# Side-chain replacements in a minibinder for an imine deaminase

The target is the reactive intermediate/imine deaminase from an Acidobacteriota bacterium.

Target sequence: MGCGTAGQVSADVSKGRKEVITSLKGAPPVGPYSQAIRAGDFIFVAGVKGLDPETGKVVSGGIQAETRQALLNIQAVLEAGGASLDDAVSSVVHLADINEFQQMNAVYGEFFKQDPPGRTTLQAAALPAGANIEITITTYSPR

Starting binder sequence: VLSEAELFRRAQKRALELFEEQTGREAEAIAIRPSDEDGYDVRVFYRDEKGNLVPVYFFIPNN

Computed backbone of the complex, before any changes:
């Protein structure tokens, strides 16, 4: 247990509490959700689209550009939580068009070269903001 | 009487204001959780000259 004096963040006895993690380098959430929550050794990242962090709009270039940007956006949120994509243990990929699976995989694989997370991929009826992909990541990064 | 959501938003805003006043740096991330005291423990992160994220801690009381 850490000391009772404020200002030091290690060894916190209140480890059971949720910590809200927000990257300020991207568009803010547009609804009632957090970008990420740390609960103990796990970080749960909300579903992330390939939005340009400066404009908040879906990047041009189609599924491959959107996949790259979505994963870059996830990396930024995880870094704010002290983790990285190497810590991912679960991945859910929602596609607007399942026929784009192979094109998505080509880019996705660039980010998960060793010990990739368990993954589910499926087609959604619709995604917000006209996005073609949304990715949800959970990491395990013991402190 | 403020709700928990309003107190959370106030704590975030106040911590970012204090961070700017004390450091003059641009915040890149923020982590917030309820404190053992009546308020919030907040870490505001900036990137140092070597590219490392460095936290600055604040306690923001509810009253």
């Amino acid at each position: 247990m850490g000391c009772g004096t404020a200002g030091q963040v290690s060894a916190d006895v209140s480890k059971g509490r949720k910590e809200v993690i927000t990257s300020l380098k991207g568009a803010p959430p547009v609804g009632p959700y957090s970008q990420a929550i740390r609960a103990g050794d796990f970080i749960f990242v909300a579903g992330v689209k390939g939005l340009d962090p400066e404009t908040g709009k879906v990047v041009s270039g189609g599924i491959q550009a959107e996949t790259r940007q979505a994963l870059l956006n996830i990396q930024a949120v995880l870094e704010a939580g002290g983790a990285s994509l190497d810590d991912a243990v679960s991945s859910v990929v929602h596609l607007a068009d399942i026929n784009e699976f192979q094109q998505m995989n080509a880019v996705y694989g660039e980010f998960f070269k060793q010990d990739p997370p368990g993954r589910t991929t499926l087609q959604a009826a619709a995604l917000p903001a006209g996005a073609n992909i949304e990715i949800t990541i959970t990491t395990y990064s013991p402190r | 009487v403020l709700s928990e959501a309003e107190l959370f938003r106030r704590a975030q805003k106040r911590a970012l204001e204090l961070f700017e006043e004390q450091t003059g740096r641009e915040a890149e991330a923020i982590a917030i959780r309820p404190s053992d005291e009546d308020g919030y423990d907040v870490r505001v992160f900036y990137r140092d000259e070597k590219g490392n994220l460095v936290p600055v801690y604040f306690f923001i009381p509810n009253n």

Every structure and binding effect described here comes from computation rather than measurement.

## Q12L and S35Y

Binder Q12, in the first helix, has no steady target contact, while loop residue S35 hydrogen-bonds through its backbone to target R17. What follows when they become leucine and tyrosine?

The result is a predicted loss, so the starting design remains the baseline. Neither new residue holds a contact, and the binder shifts, bringing its I32 against target V20. Losing the bond to R17 may contribute, though the replacements are not separated.

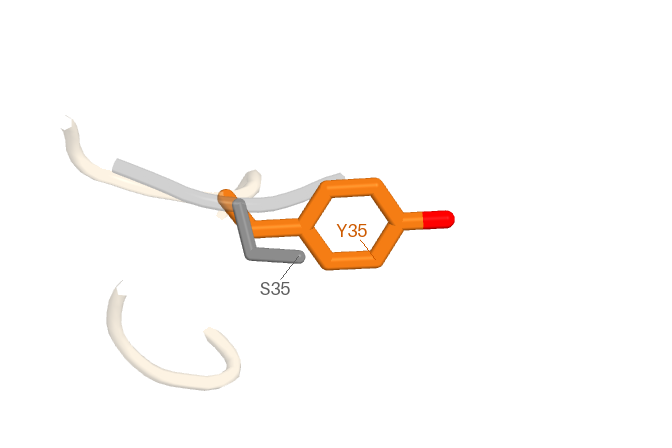
S35Y, with the old binder laid onto the new pose, the old side chain gray and the new one orange; target residues, blue in other close-ups, are too distant to appear. Throughout, dashed lines are the polar contacts of just the one model drawn; only those that persist from model to model count as bonds in the text.

## E28M and I32W

In the binder's first strand, E28 pairs its backbone with target L24 and rests against target K25, while I32 pairs with target V20. How do methionine and tryptophan fare here?

They bring a large predicted loss and are dropped. The binder has no reliable placement, so new contacts cannot be assigned. Bulky tryptophan might disturb the backbone pairing, but either replacement could be responsible.

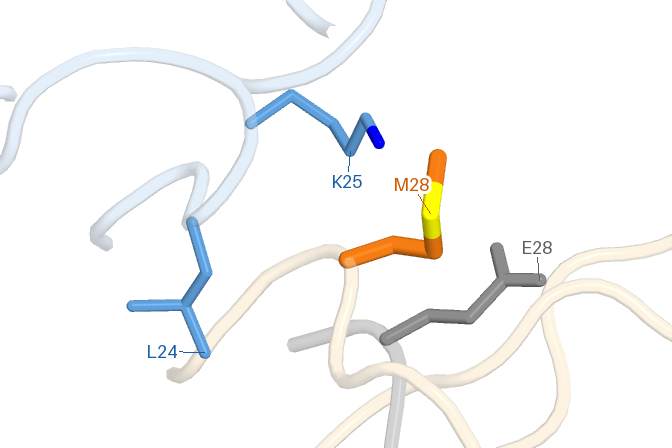
Binder E28M beside target L24 and K25.

## E28K and I30G

Binder E28 lies against target K25, and binder I30 pairs with the backbone of target T22 while touching target L24. What do lysine and glycine do?

A large predicted loss leaves the baseline unchanged. No convincing bound arrangement emerges. Lysine may repel K25, and glycine may make the pairing strand too flexible.

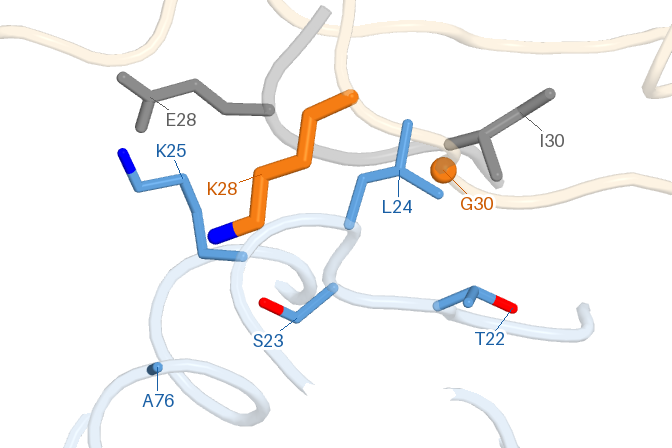
I30G and E28K laid onto the earlier pose, near target T22, S23, L24 and K25.

## R33T and Y57V

Binder R33 forms a salt bridge with target D12, touches target E19 and sits near the like charge of target R143. Binder Y57, in the third strand, has no steady contact. Do threonine and valine make a difference?

Predicted binding is essentially unchanged, and the baseline stays. The pose shifts, with T33 touching E19 and hydrogen-bonding to the backbone of target K18. That bond and reduced repulsion may offset the missing salt bridge.

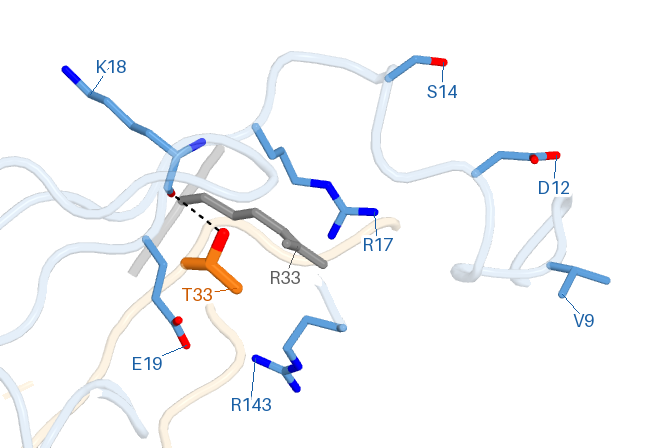
Binder R33T among target residues including D12, K18, E19 and R143.

## I32T and Y57I

Binder I32 shares a backbone hydrogen bond with target V20, whereas binder Y57 lacks a regular partner. What is expected from threonine and isoleucine?

This candidate shows a predicted loss and is set aside. T32 keeps the backbone bond and I57 gains no contact, so the contacts do not explain the result.

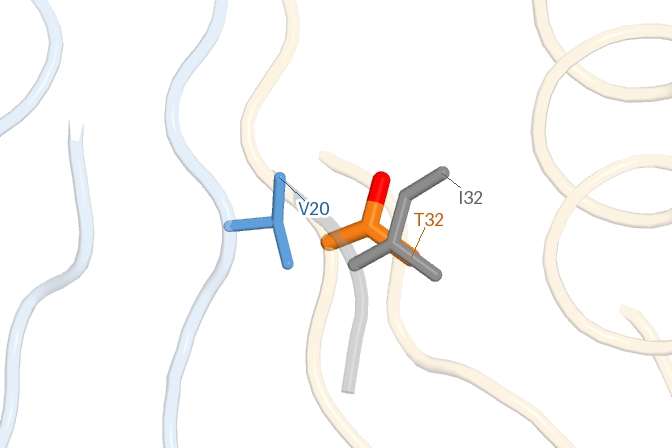
Binder I32T next to target V20.

## F8V and R47E

F8, in the binder's helix, rests on target V20, and R47, in its second strand, forms a salt bridge with target E79. How does the design respond to valine and glutamate?

The predicted loss is large, and neither replacement is kept. The binder's position becomes uncertain. Plausibly, valine is too short to cover V20, while glutamate turns attraction to E79 into repulsion.

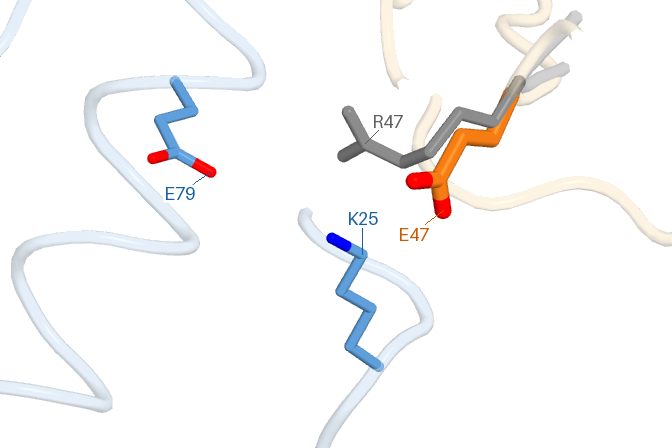
Binder R47E with target K25 and E79.

## I32Q

Binder I32 meets target V20 through backbone pairing. What if polar glutamine replaces it, with nothing else altered?

The prediction is about level with the baseline, which is retained. Q32 preserves the backbone bond as the pose shifts, suggesting that this position does not strictly need a hydrophobic side chain.

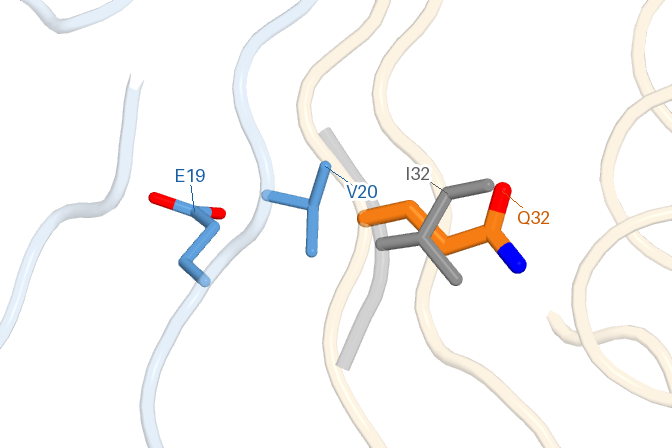
Binder I32Q alongside target E19 and V20.

## R33M and R43F

Binder R33 and R43, on the first and second strands, form salt bridges with target D12 and E19, respectively. What comes of exchanging them for methionine and phenylalanine?

The exchange produces a large predicted loss and is discarded. No dependable complex is modelled. Removing both positive charges probably leaves these acidic residues without partners. R33 was replaced earlier at no clear cost, which casts suspicion on R43F without isolating it.

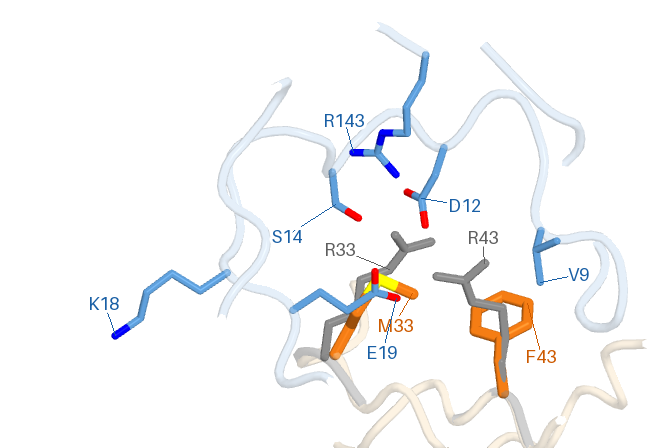
R33M and R43F laid onto the earlier pose, near target residues including D12, E19 and R143.

## A31I

Binder A31 sits between two backbone-paired residues of the first strand and touches target E19. How does the larger isoleucine fare?

It gives a predicted gain, and this candidate becomes the baseline. I31 reaches target I21 as well as E19, and binder I30 now also rests against target T22. The branched hydrocarbon likely fills space that alanine leaves open. Because side chains alternate sides along a strand, position 31 faces different surroundings from its neighbors.

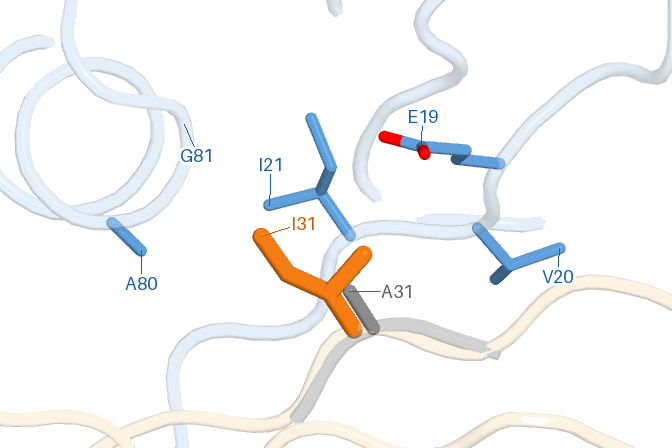
Binder A31I with target E19, V20, I21, A80 and G81.

## I32Y

In the new baseline, binder I32 still pairs with the backbone of target V20. What does tyrosine do there?

Tyrosine causes a large predicted loss, so isoleucine stays. Y32 keeps the backbone bond and even adds packing against V20, so the contacts offer no explanation. Together with the earlier tryptophan candidate, this suggests that large aromatic rings fit poorly here.

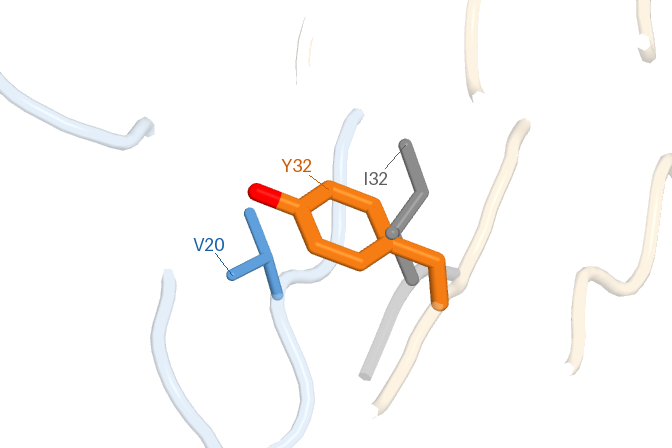
Binder I32Y beside target V20.

## E28L and R47N

Binder E28 contacts target L24 and K25, and binder R47 pairs its charge with target E79. What happens with uncharged leucine and asparagine?

A large predicted loss follows, and the baseline holds. L28 preserves both contacts, but N47 has no steady partner, although binder R33 gains a hydrogen bond to target S14. The missing E79 salt bridge is a likely cause; removing negative charge near K25 may also matter.

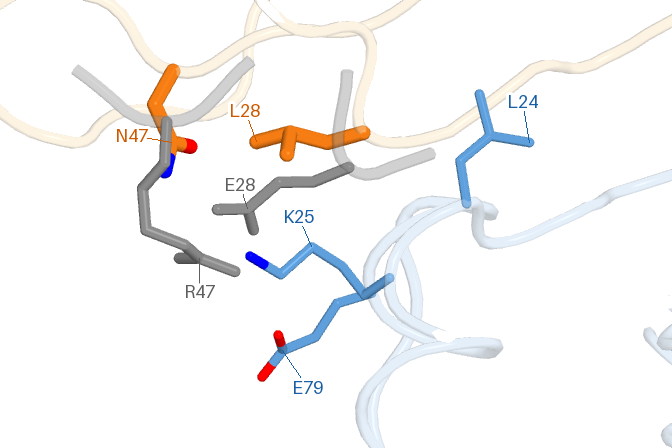
Binder E28L and R47N with target L24, K25 and E79.

## I30L and I32V

Binder I30 pairs with target T22 and lies against both T22 and L24, while binder I32 pairs with target V20. How do leucine and valine compare?

There is no appreciable predicted change, and neither is adopted. Both reproduce the old contacts, as might be expected when similar aliphatic side chains sit on a strand held through its backbone.

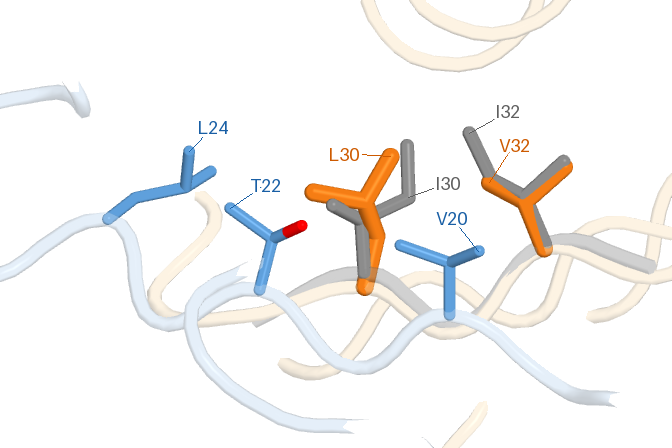
Binder I30L and I32V with target V20, T22 and L24.

## I32T and L53A

Binder I32 bonds to the backbone of target V20, and L53, in the binder's third strand, leans on target E79. What results from threonine and alanine?

The pair incurs a large predicted loss and is not carried forward. T32 keeps its bond and binder D36 gains a salt bridge with target R17, but A53 loses steady contact. Alanine is probably too short to reach E79.

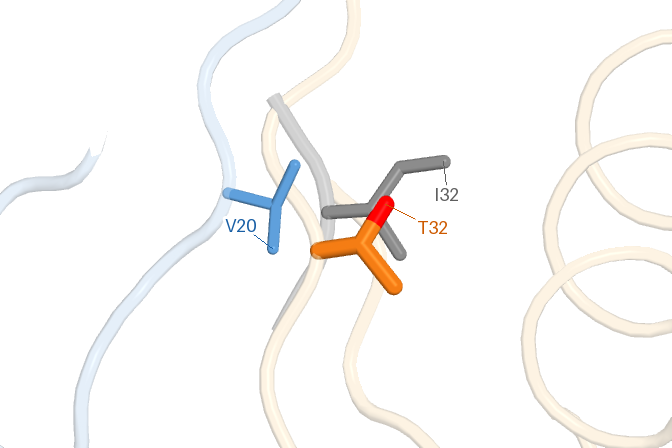
Binder I32T near target V20.

## I32T

This candidate changes only binder I32, the backbone partner of target V20. What does threonine do alone?

Alone it yields a predicted loss, leaving the baseline in place. The backbone bond survives, while binder P34 stops touching target R17. Polarity is an insufficient explanation, since glutamine was tolerated in the starting design. The previous candidate's greater loss implies that L53A carries a cost of its own.

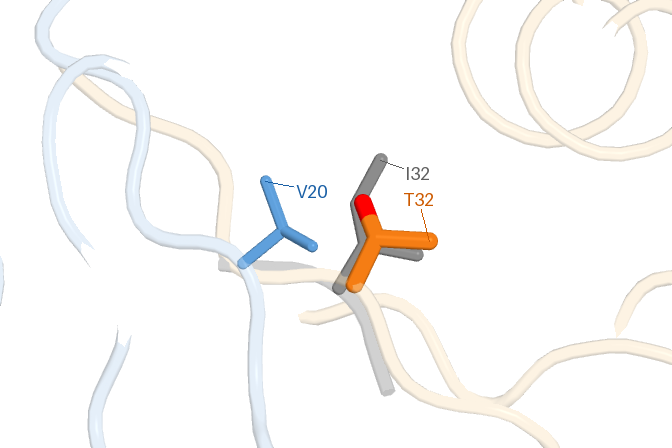
The single binder replacement I32T, with target V20.

## E28A and D36R

Binder E28 contacts target L24 and K25, and in this baseline the binder's loop residue D36 hydrogen-bonds to target S14. Where do alanine and arginine lead?

They lead to a predicted loss and are left behind. A28 keeps the backbone bond to L24 but no longer reaches K25, and R36 finds no steady partner. Either lost contact could matter, and arginine may be unwelcome near target R17.

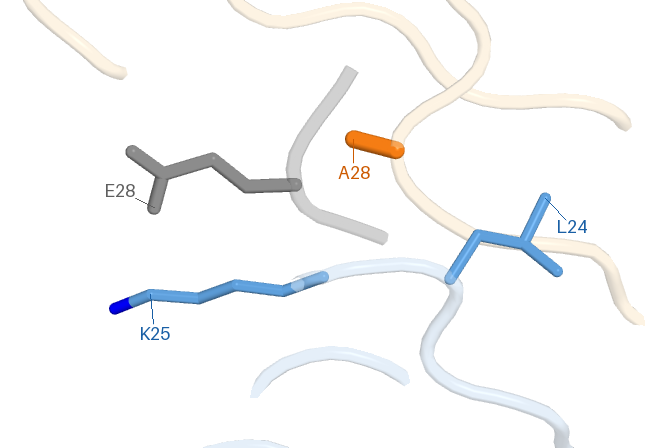
Binder E28A with target L24 and K25.

## I30T and F45L

Binder I30 pairs with target T22 and touches T22 and L24, while F45, in the binder's second strand, only grazes target A80. What is the effect of threonine and leucine?

Together they deliver a predicted gain and join A31I in the baseline. T30 keeps the backbone bond but gives up its packing, and L45 settles against A80. Binder L16 now meets target L24, and binder D36 forms a salt bridge with target R17. The smaller side chains may let the binder seat more closely, though neither can be credited alone.

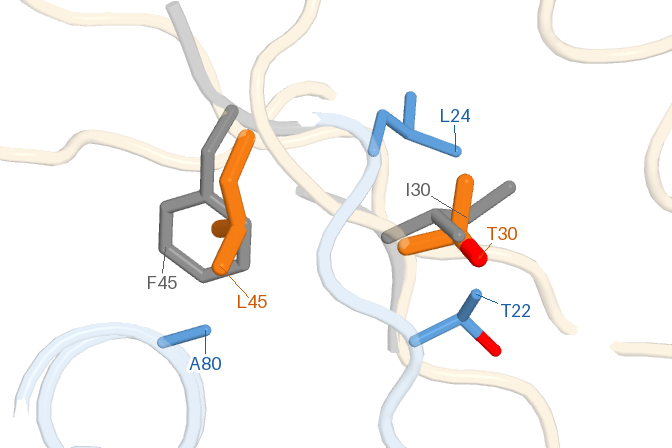
Binder I30T and F45L with target T22, L24 and A80.

## L16F and A29Q

L16, in the binder's helix, rests on target L24, while A29, in its first strand, lightly brushes target T22, S23, L24 and A80. How do phenylalanine and glutamine fare?

The outcome is a large predicted loss, so the baseline stands. The binder can no longer be placed with confidence. Both side chains are larger, and either may crowd the surfaces apart.

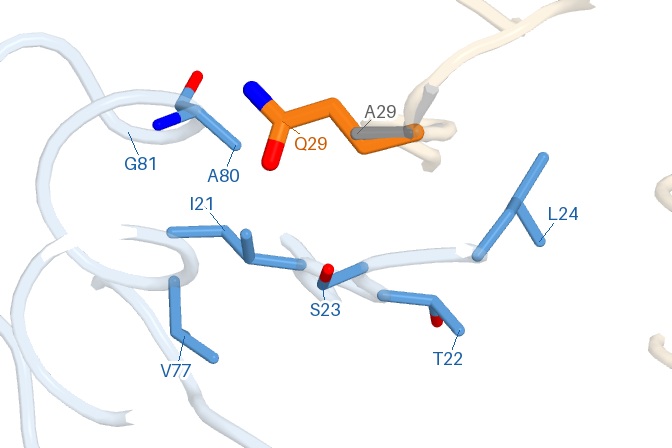
A29Q laid onto the earlier pose, amid target residues including T22, S23, L24 and A80.

## The design with I30T, A31I and F45L

The best design overall carries these three replacements, with a confidently modelled interface and a large predicted gain over the start.

Final binder sequence: VLSEAELFRRAQKRALELFEEQTGREAEATIIRPSDEDGYDVRVLYRDEKGNLVPVYFFIPNN

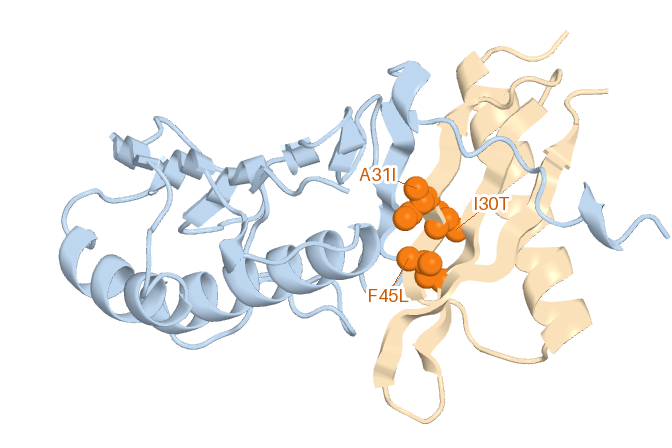
The final complex, with the target pale blue, the binder pale orange and the side chains that differ from the start as orange spheres.

## What this target wants from a binder

The predictions favor a binder strand whose positions 28, 30 and 32 pair through the backbone with target L24, T22 and V20. The clearest side-chain preference is isoleucine over alanine at binder position 31, reaching target I21. Position 30 accommodates isoleucine, leucine or threonine, with threonine favored in combination with binder L45 against target A80. Position 32 accepts isoleucine and apparently valine or glutamine.

Around this strand, the favored design keeps hydrophobic binder F8, L16 and L53 against target V20, L24 and E79, respectively. It also matches charges: binder D36 with target R17, binder R43 with target E19, binder R47 with target E79, and binder E28 beside target K25.

The predictions argue against tyrosine or threonine at binder position 32 and against shortening L53 to alanine. With less certainty, because the replacements came in pairs, they also disfavor glycine at 30, tryptophan at 32, tyrosine at 35, added bulk at 16 and 29, and removing or reversing the matched charges.